Editing an antibody Fv against arsenate reductase

The target was arsenate reductase from Paenalcaligenes hominis.

Target sequence: MTKIYHNPRCSKSRAALDMLNQRDLNPEVILYLQDPPSVEQLQQLVAKSNASLLDLVRTNESIFTELNLAAASEAELYKAVAAHPILLNRPIVETAKGVRLGRPIEAIDDIL

Starting Fv, numbered sequentially along each chain: VH: DVQLQESGPGLVKPSQSLSLTCTVTGYSLIFLGQWNWIRQFPGNKLEWMGYIDLGPDTDYNPSLKSRISITRDTSKNQFFLQLNSVTTEDTATYYCAIEYRHTSYWGQGTLVTVSA VL: DIVLTQSPTIMSVSPGEKVTLTCSASSSIISLVMYWYQQKPGSSPKVWIYSSSKLASGVPARFSGSGSGTSYSLTISSMEAEDAASYFCLQFSQLPDTFGGGTKLELK

Predicted starting complex, target first:
Amino acid sequence: MTKIYHNPRCSKSRAALDMLNQRDLNPEVILYLQDPPSVEQLQQLVAKSNASLLDLVRTNESIFTELNLAAASEAELYKAVAAHPILLNRPIVETAKGVRLGRPIEAIDDIL
Amino acid sequence: DVQLQESGPGLVKPSQSLSLTCTVTGYSLIFLGQWNWIRQFPGNKLEWMGYIDLGPDTDYNPSLKSRISITRDTSKNQFFLQLNSVTTEDTATYYCAIEYRHTSYWGQGTLVTVSA
Amino acid sequence: DIVLTQSPTIMSVSPGEKVTLTCSASSSIISLVMYWYQQKPGSSPKVWIYSSSKLASGVPARFSGSGSGTSYSLTISSMEAEDAASYFCLQFSQLPDTFGGGTKLELK
């Protein structure tokens, strides 16, 4: 079981999908901007990642500041990301072994 | 409801620049997905020109890359198109469109004629 | 660039007939990024079918979509007058996004 939370307009996301396909992993592709993960799904992703939700969010870009999320509680951040999936960093890959943000792409190797 | 309106000159001379504004009402642009310019030529062919998002990330159709710029001003709930060095082949109806979930919101379109 | 080819360019159909519109891609795409738009004269395009097979809000159940890889179709089980419009396929699997040339569906 391999899932990729994919944005086709992002070159790193396309590179990760290509890599998973080249390895014949037959990933389930989730267009997270069209089909955003729920709060519960985000919690499951974070739990498998050994990281925080903030580690999966685009915090270094103006979007985070414009939405004033530095002051948000953890619960508020989960709700904000579920409501505004543009906040989610990409690509995110999930396997039975865990979840990784493919930045760098090599981080995905840890869970394959 | 989200509404988009294109505005700008309807007539532009060859070799000059075409500049359009998309004004979004009914919802804040910062909560919407990816923001596109698309044009439709006489004969109905549609061409995606490029996009900008909140990040911001931008990307452009390679056919236009040397001539196009897309920018935004989220405080005004607007995003913009500039197309340089126009020719009569750039005559088209120009649409702004915003992707949200599985749908897109389009403006009504504005005809821009490039003529001497 | 991925080229989307739609055939035929114009189709005339009697009320009640089944309609099938096709869209062929120059290379394989994931079906999730294949969209169909409907455009009536004087109006902007509207998303009609998303992710190759899912109906947009308000689209009548007589519409359906299918396909994978390089071959996609939009079907109307029984043509109605309000279905007369131009239909465009769109892909956003790879940049640039590209539209098909469109099929104008007319009521006979």

Every structure here, and every gain, loss or neutral effect, was computed rather than measured.

The first design combined heavy p.Ile30Gly with light p.Leu32Asn, p.Phe92Gly and p.Ser93Thr. Heavy Ile30 had rested on target Leu67, light Leu32 on the target's strand residues Val29 and Leu31, and light Phe92 on target Pro8, which light Ser93 only grazed. The predicted effect was strongly negative, and no reliable complex emerged. Stripping so much hydrophobic surface from both chains probably left too little to hold the target.

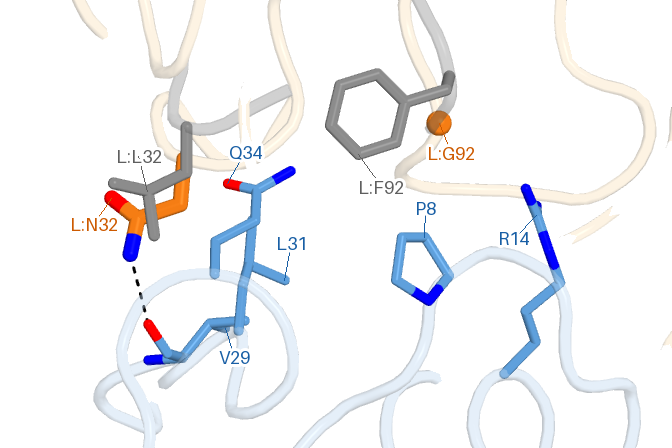
Light p.Leu32Asn and p.Phe92Gly near target Pro8, Val29 and Leu31, with old side chains gray, new ones orange and target residues blue. Dashes in these pictures mark polar contacts in a single prediction; only those that persist from model to model count as bonds in the text.

Heavy p.His102Arg, in CDR-H3, replaced a histidine that hydrogen-bonded to target Asp35 and the backbone of Gln34. It ranked lower than the start. Arginine formed a salt bridge with Asp35 and still lay against Gln34, but lost the backbone bond. The charge pair, perhaps weakened by solvent, apparently did not repay that loss in this setting.

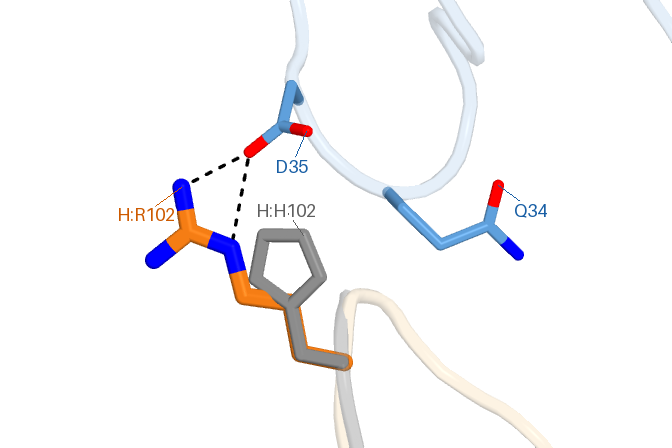
Heavy p.His102Arg beside target Gln34 and Asp35.

Next came heavy p.Leu32Trp and p.Gly55Leu with light p.Leu32Ile. Heavy Leu32 had no consistent partner, heavy Gly55 bonded to target Ser62 through its backbone, and light Leu32 covered target Val29 and Leu31. The set was predicted to impair binding. Heavy Trp32 found no steady partner, heavy Leu55 added contact with target Arg58, Glu61 and Ile86, and light Ile32 kept the strand contacts. These changes did not explain the decline.

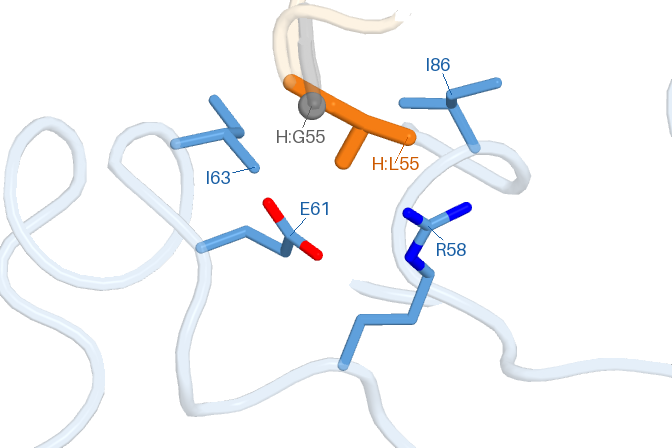
Heavy p.Gly55Leu among target Arg58, Glu61, Ile63 and Ile86.

Heavy p.Glu99Asp shortened a CDR-H3 acid that formed a salt bridge with target Arg9. This was predicted to be advantageous, and the design became the current lead. The bridge remained. Aspartate may have held it with less side-chain freedom to give up, although the contacts themselves showed no difference.

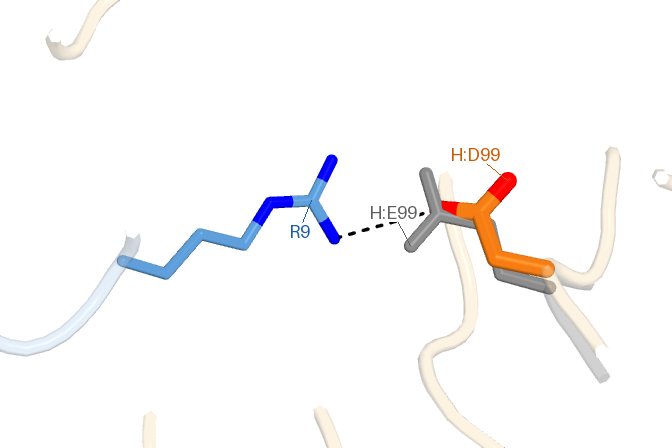
Heavy p.Glu99Asp with target Arg9.

Heavy p.Gly55Ser was then joined by light p.Tyr35Arg and p.Asp97Tyr. In the current lead, heavy Gly55 skimmed target Arg58, Glu61 and Ser62, light Tyr35 brushed target Gln34, and light Asp97 paired with target Arg9. The design was far inferior by the score and could not be placed with confidence. Removing an acid from Arg9 while adding a positive charge was a plausible cause, though no edit was isolated.

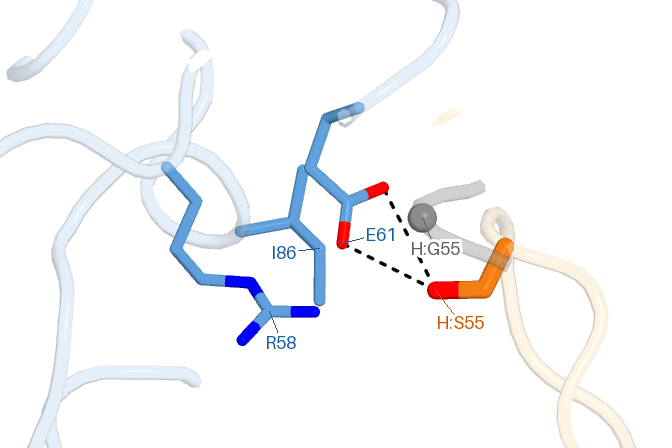
Heavy p.Gly55Ser near target Arg58, Glu61 and Ile86.

Another design carried heavy p.Gln34Glu, p.Asp57Gln and p.Arg101Gln. Heavy Gln34 had hydrogen-bonded to target Arg9 and touched Leu33, heavy Asp57 had bridged target Arg58 and Arg90, and heavy Arg101 had leaned on target Pro36. It ranked much lower. Heavy Glu34 gained a salt bridge to Arg9 and a hydrogen bond to target Asn7, but heavy Gln57 managed only a hydrogen bond to Arg90, and heavy Gln101 scarcely reached the target. Neutralizing the acid between those arginines may have outweighed the gains.

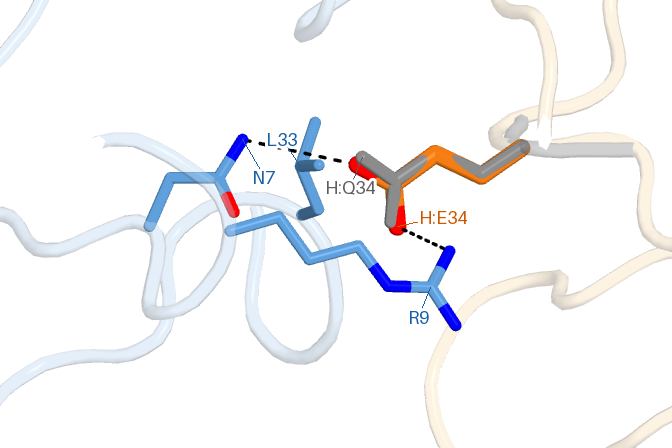
Heavy p.Gln34Glu with target Asn7, Arg9 and Leu33.

Heavy p.Leu54Ile, p.Gly55Ser and p.His102Asn went in together. The leucine had contacted target Ile63, the glycine had made only glancing contact, and the histidine had engaged target Gln34 and Asp35. They were predicted to be very damaging. Heavy Ile54 shifted to target Ile86 and heavy Ser55 hydrogen-bonded to target Arg58, while heavy Asn102 lost Asp35. Heavy Arg72 also lost its bond to target Ser62, so the harm was probably spread over separate patches.

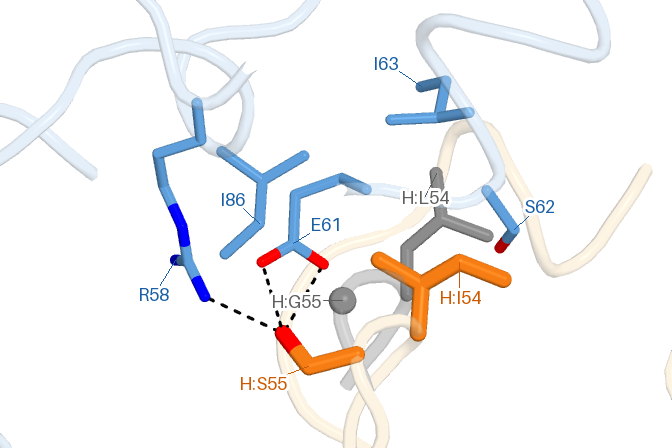
Heavy p.Leu54Ile and p.Gly55Ser near target Arg58, Ser62, Ile63 and Ile86.

Heavy p.Ser28Thr and p.Gly55Leu were paired with light p.Ser93Asn. Heavy Ser28 had no regular target contact, heavy Gly55 sat loosely by target Arg58, Glu61 and Ser62, and light Ser93 grazed target Pro8 and Arg14. The predicted effect was positive, making this the current lead. Heavy Leu55 settled against target Arg58 and Ile63, with a backbone bond to Asn60, while the other edited residues stayed peripheral. Filling the space beside glycine may have helped, but the same edit had appeared in a lower-ranked design, so context evidently mattered.

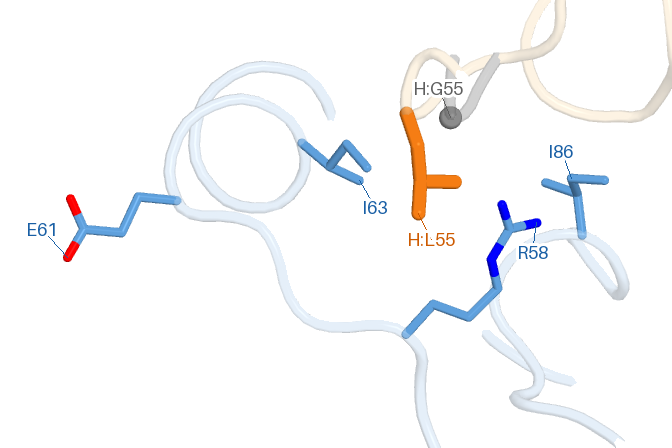
Heavy p.Gly55Leu with target Arg58, Glu61, Ile63 and Ile86.

The following design made heavy p.Asp53Asn, p.Leu55Tyr and p.Arg101Lys, plus light p.Asn93Ser. Heavy Asp53 had formed a salt bridge with target Arg58 and touched Ile86, heavy Leu55 had met target Arg58 and Ile63, and heavy Arg101 target Pro36; light Asn93 was marginal. Binding was predicted to be severely impaired. Heavy Asn53 disengaged, heavy Lys101 lost Pro36, and heavy Tyr55 traded Ile63 for Ile86, bonding to its backbone. The lost charge pair and looser CDR-H3 contact may both have contributed.

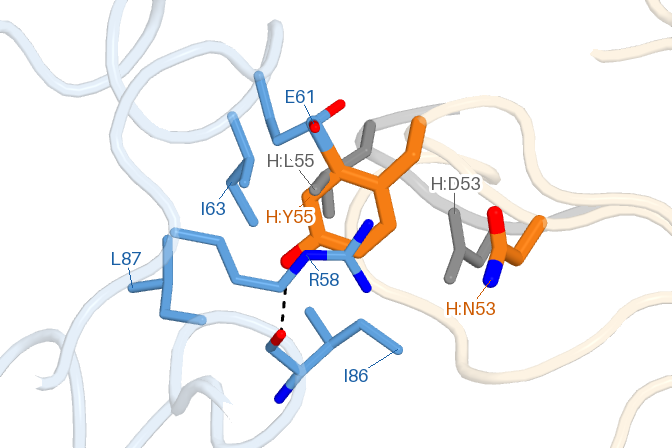
Heavy p.Leu55Tyr and p.Asp53Asn near target Arg58, Ile63 and Ile86.

Heavy p.Leu32Trp, p.Asp99Lys and p.His102Arg were combined with light p.Val33Thr. Heavy Leu32 by then touched target His84, heavy Asp99 paired with target Arg9, heavy His102 bonded to target Gln34 and Asp35, and light Val33 met target Leu31. The design ranked higher and became the current lead. Heavy Trp32 spread across target Ile63, Leu67, His84, Ile86 and Leu87, a largely hydrophobic, helical patch suited to a broad ring. Heavy Arg102 bridged to Asp35, light Thr33 kept Leu31, and heavy Lys99 gave up Arg9. The tryptophan's burial plausibly paid for that loss, though it was not isolated and had made no such contacts in its earlier background.

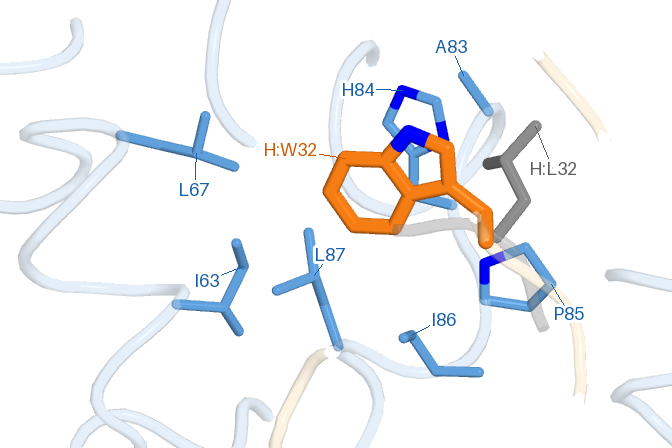
Heavy p.Leu32Trp against target Ile63, Leu67, His84, Ile86 and Leu87.

Heavy p.Leu55Tyr and p.Lys99Gln came next, with light p.Asn93Asp. Heavy Leu55 had nestled against target Arg58, Glu61 and Ile86 and made backbone bonds to Ser62 and Ile63; the other two hardly touched the target. By the score, the result was greatly inferior. Heavy Tyr55 bonded to the backbones of Arg58 and Ile86 but abandoned Ser62 and Ile63, while the other positions stayed marginal. Its hydroxyl may have drawn CDR-H2 into a less favorable position.

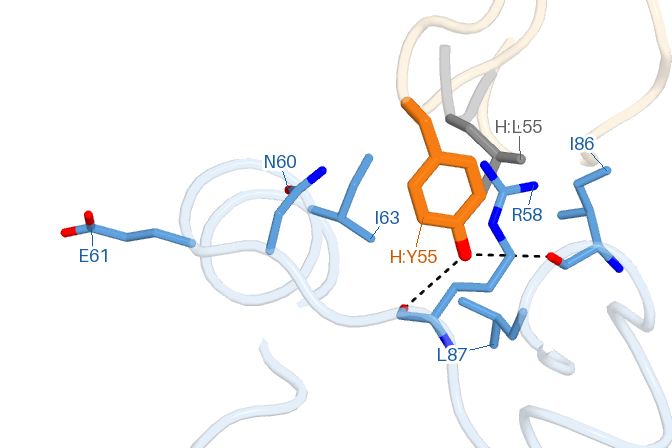
Heavy p.Leu55Tyr near target Arg58, Asn60, Ile63 and Ile86.

A further design introduced heavy p.Leu29Val, p.Leu54Phe and p.Leu55His with light p.Asp97Asn. Heavy Leu29 had grazed target His84, heavy Leu54 and Leu55 had engaged the region around target Ile63, and light Asp97 had paired with target Arg9. The predicted effect was sharply negative, with no dependable binding mode. Reshaping CDR-H2 while removing the remaining salt bridge to Arg9 may have unsettled both sites.

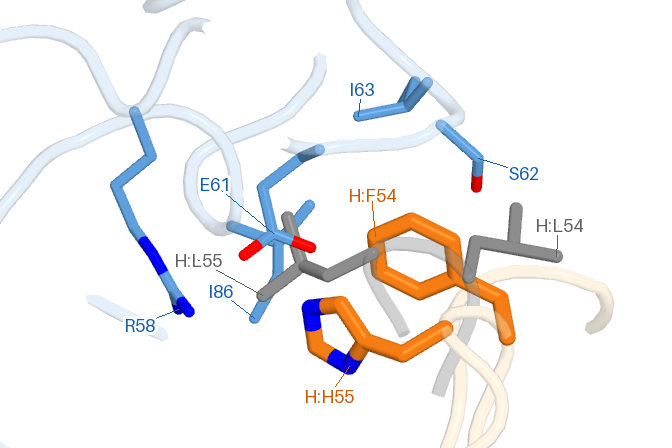
Heavy p.Leu55His and p.Leu54Phe near target Arg58, Ser62, Ile63 and Ile86.

Heavy p.Trp32Phe was tried with light p.Ile30Leu and p.Asn93Thr. The tryptophan had covered the target's helical patch, light Ile30 had touched target Leu17, and light Asn93 had sat at the edge. The edits were predicted to be tolerated, with no real gain, so the current lead stayed. Heavy Phe32 kept target Leu67, His84 and Ile86, light Leu30 moved to target Val29, and light Thr93 remained peripheral. A smaller aromatic ring apparently covered enough of the patch.

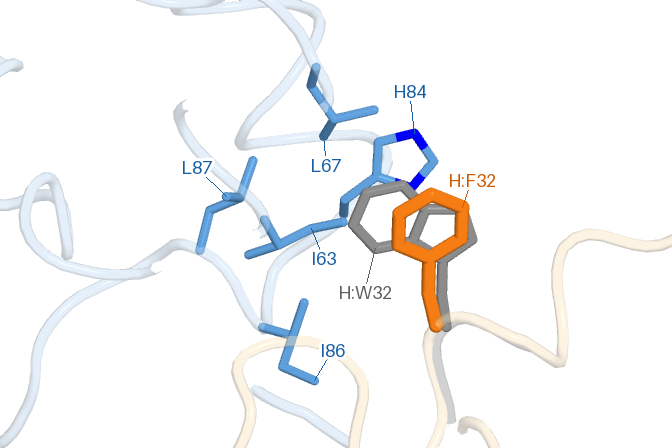
Heavy p.Trp32Phe with target Ile63, Leu67, His84, Ile86 and Leu87.

Heavy p.Leu55Phe, on its own, replaced the leucine lying against target Arg58, Glu61 and Ile86. It ranked about level with the current lead and was not kept. The ring contacted target Arg58, Asn60, Ile63, Ile86 and Leu87, and heavy Asp53 regained its bridge to Arg58, but the backbone bonds to Ser62 and Ile63 disappeared. Gains and losses seemed to cancel, suggesting that ring size alone did not explain the tyrosine results.

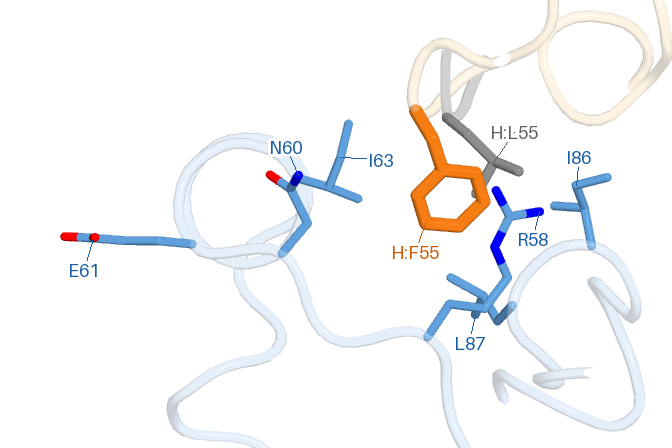
Heavy p.Leu55Phe among target Arg58, Asn60, Ile63, Ile86 and Leu87.

Heavy p.Leu29His and p.Arg101Tyr accompanied light p.Phe92Ile and p.Asp97Trp. Heavy Leu29 had brushed target His84, while heavy Arg101 had lain along target Pro36 and Pro85 and bonded to the Ala83 backbone. Light Phe92 had touched target Pro8 and Leu31, and light Asp97 had bridged to target Arg9. The combination was predicted to be highly damaging and gave no trustworthy complex. Several anchors changed at once, so none could be singled out.

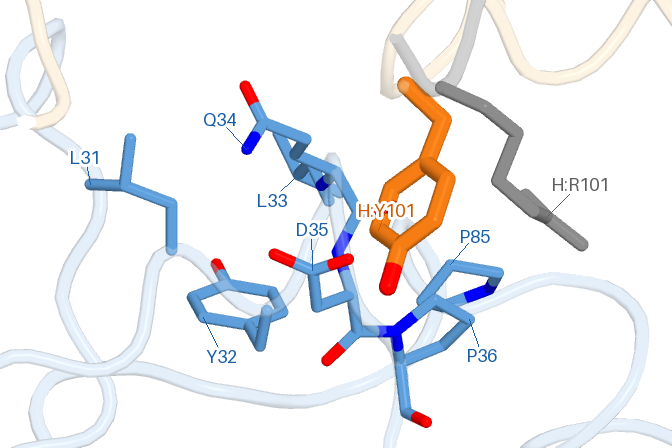
Heavy p.Arg101Tyr, laid onto the earlier design's pose, near target Gln34, Asp35, Pro36 and Pro85.

The best design overall carried heavy p.Ser28Thr, p.Leu32Trp, p.Gly55Leu, p.Glu99Lys (by way of aspartate) and p.His102Arg, with light p.Val33Thr and p.Ser93Asn. It ranked far above the start, and its interface was confidently predicted.

Final Fv: VH: DVQLQESGPGLVKPSQSLSLTCTVTGYTLIFWGQWNWIRQFPGNKLEWMGYIDLLPDTDYNPSLKSRISITRDTSKNQFFLQLNSVTTEDTATYYCAIKYRRTSYWGQGTLVTVSA VL: DIVLTQSPTIMSVSPGEKVTLTCSASSSIISLTMYWYQQKPGSSPKVWIYSSSKLASGVPARFSGSGSGTSYSLTISSMEAEDAASYFCLQFNQLPDTFGGGTKLELK

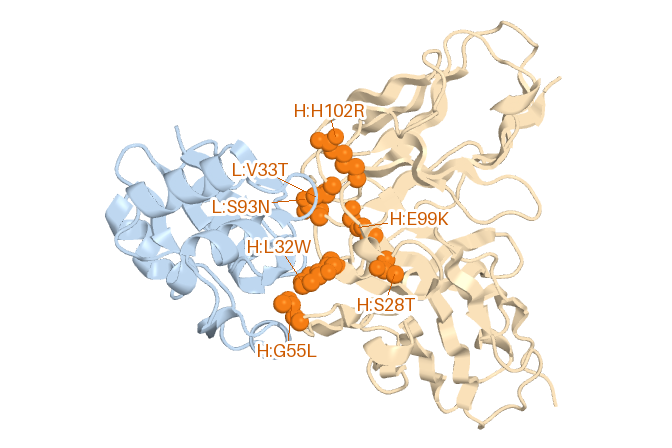
The whole final complex, with the target pale blue, the binder pale orange and side chains that differ from the start as orange spheres.

The predictions favored hydrophobic cover for the target's patch around Ile63, Leu67 and Ile86: tryptophan or phenylalanine at heavy 32, leucine at heavy 54, and leucine or phenylalanine at heavy 55. Light Leu32 and Phe92 similarly covered target Val29, Leu31 and Pro8. They also favored acids facing the target's arginines, with heavy Asp57 at Arg58 and Arg90, and light Asp97 at Arg9, supported by hydrogen bonds from heavy Gln34 and Asn36. The acid at heavy 99 was dispensable in the final setting. Heavy Arg101 suited the target's Pro36 and Pro85, whereas arginine at heavy 102, opposite target Asp35, ranked lower as a lone edit and was not a demonstrated gain.

The predictions argued against serine, histidine or tyrosine at heavy 55, against removing the acids at heavy 53, heavy 57 or light 97, and against replacing heavy Arg101 or light Phe92. All of those edits came in combinations, so the blame remained shared, but every design that lost light Asp97 or Phe92 also lacked a reliable predicted complex.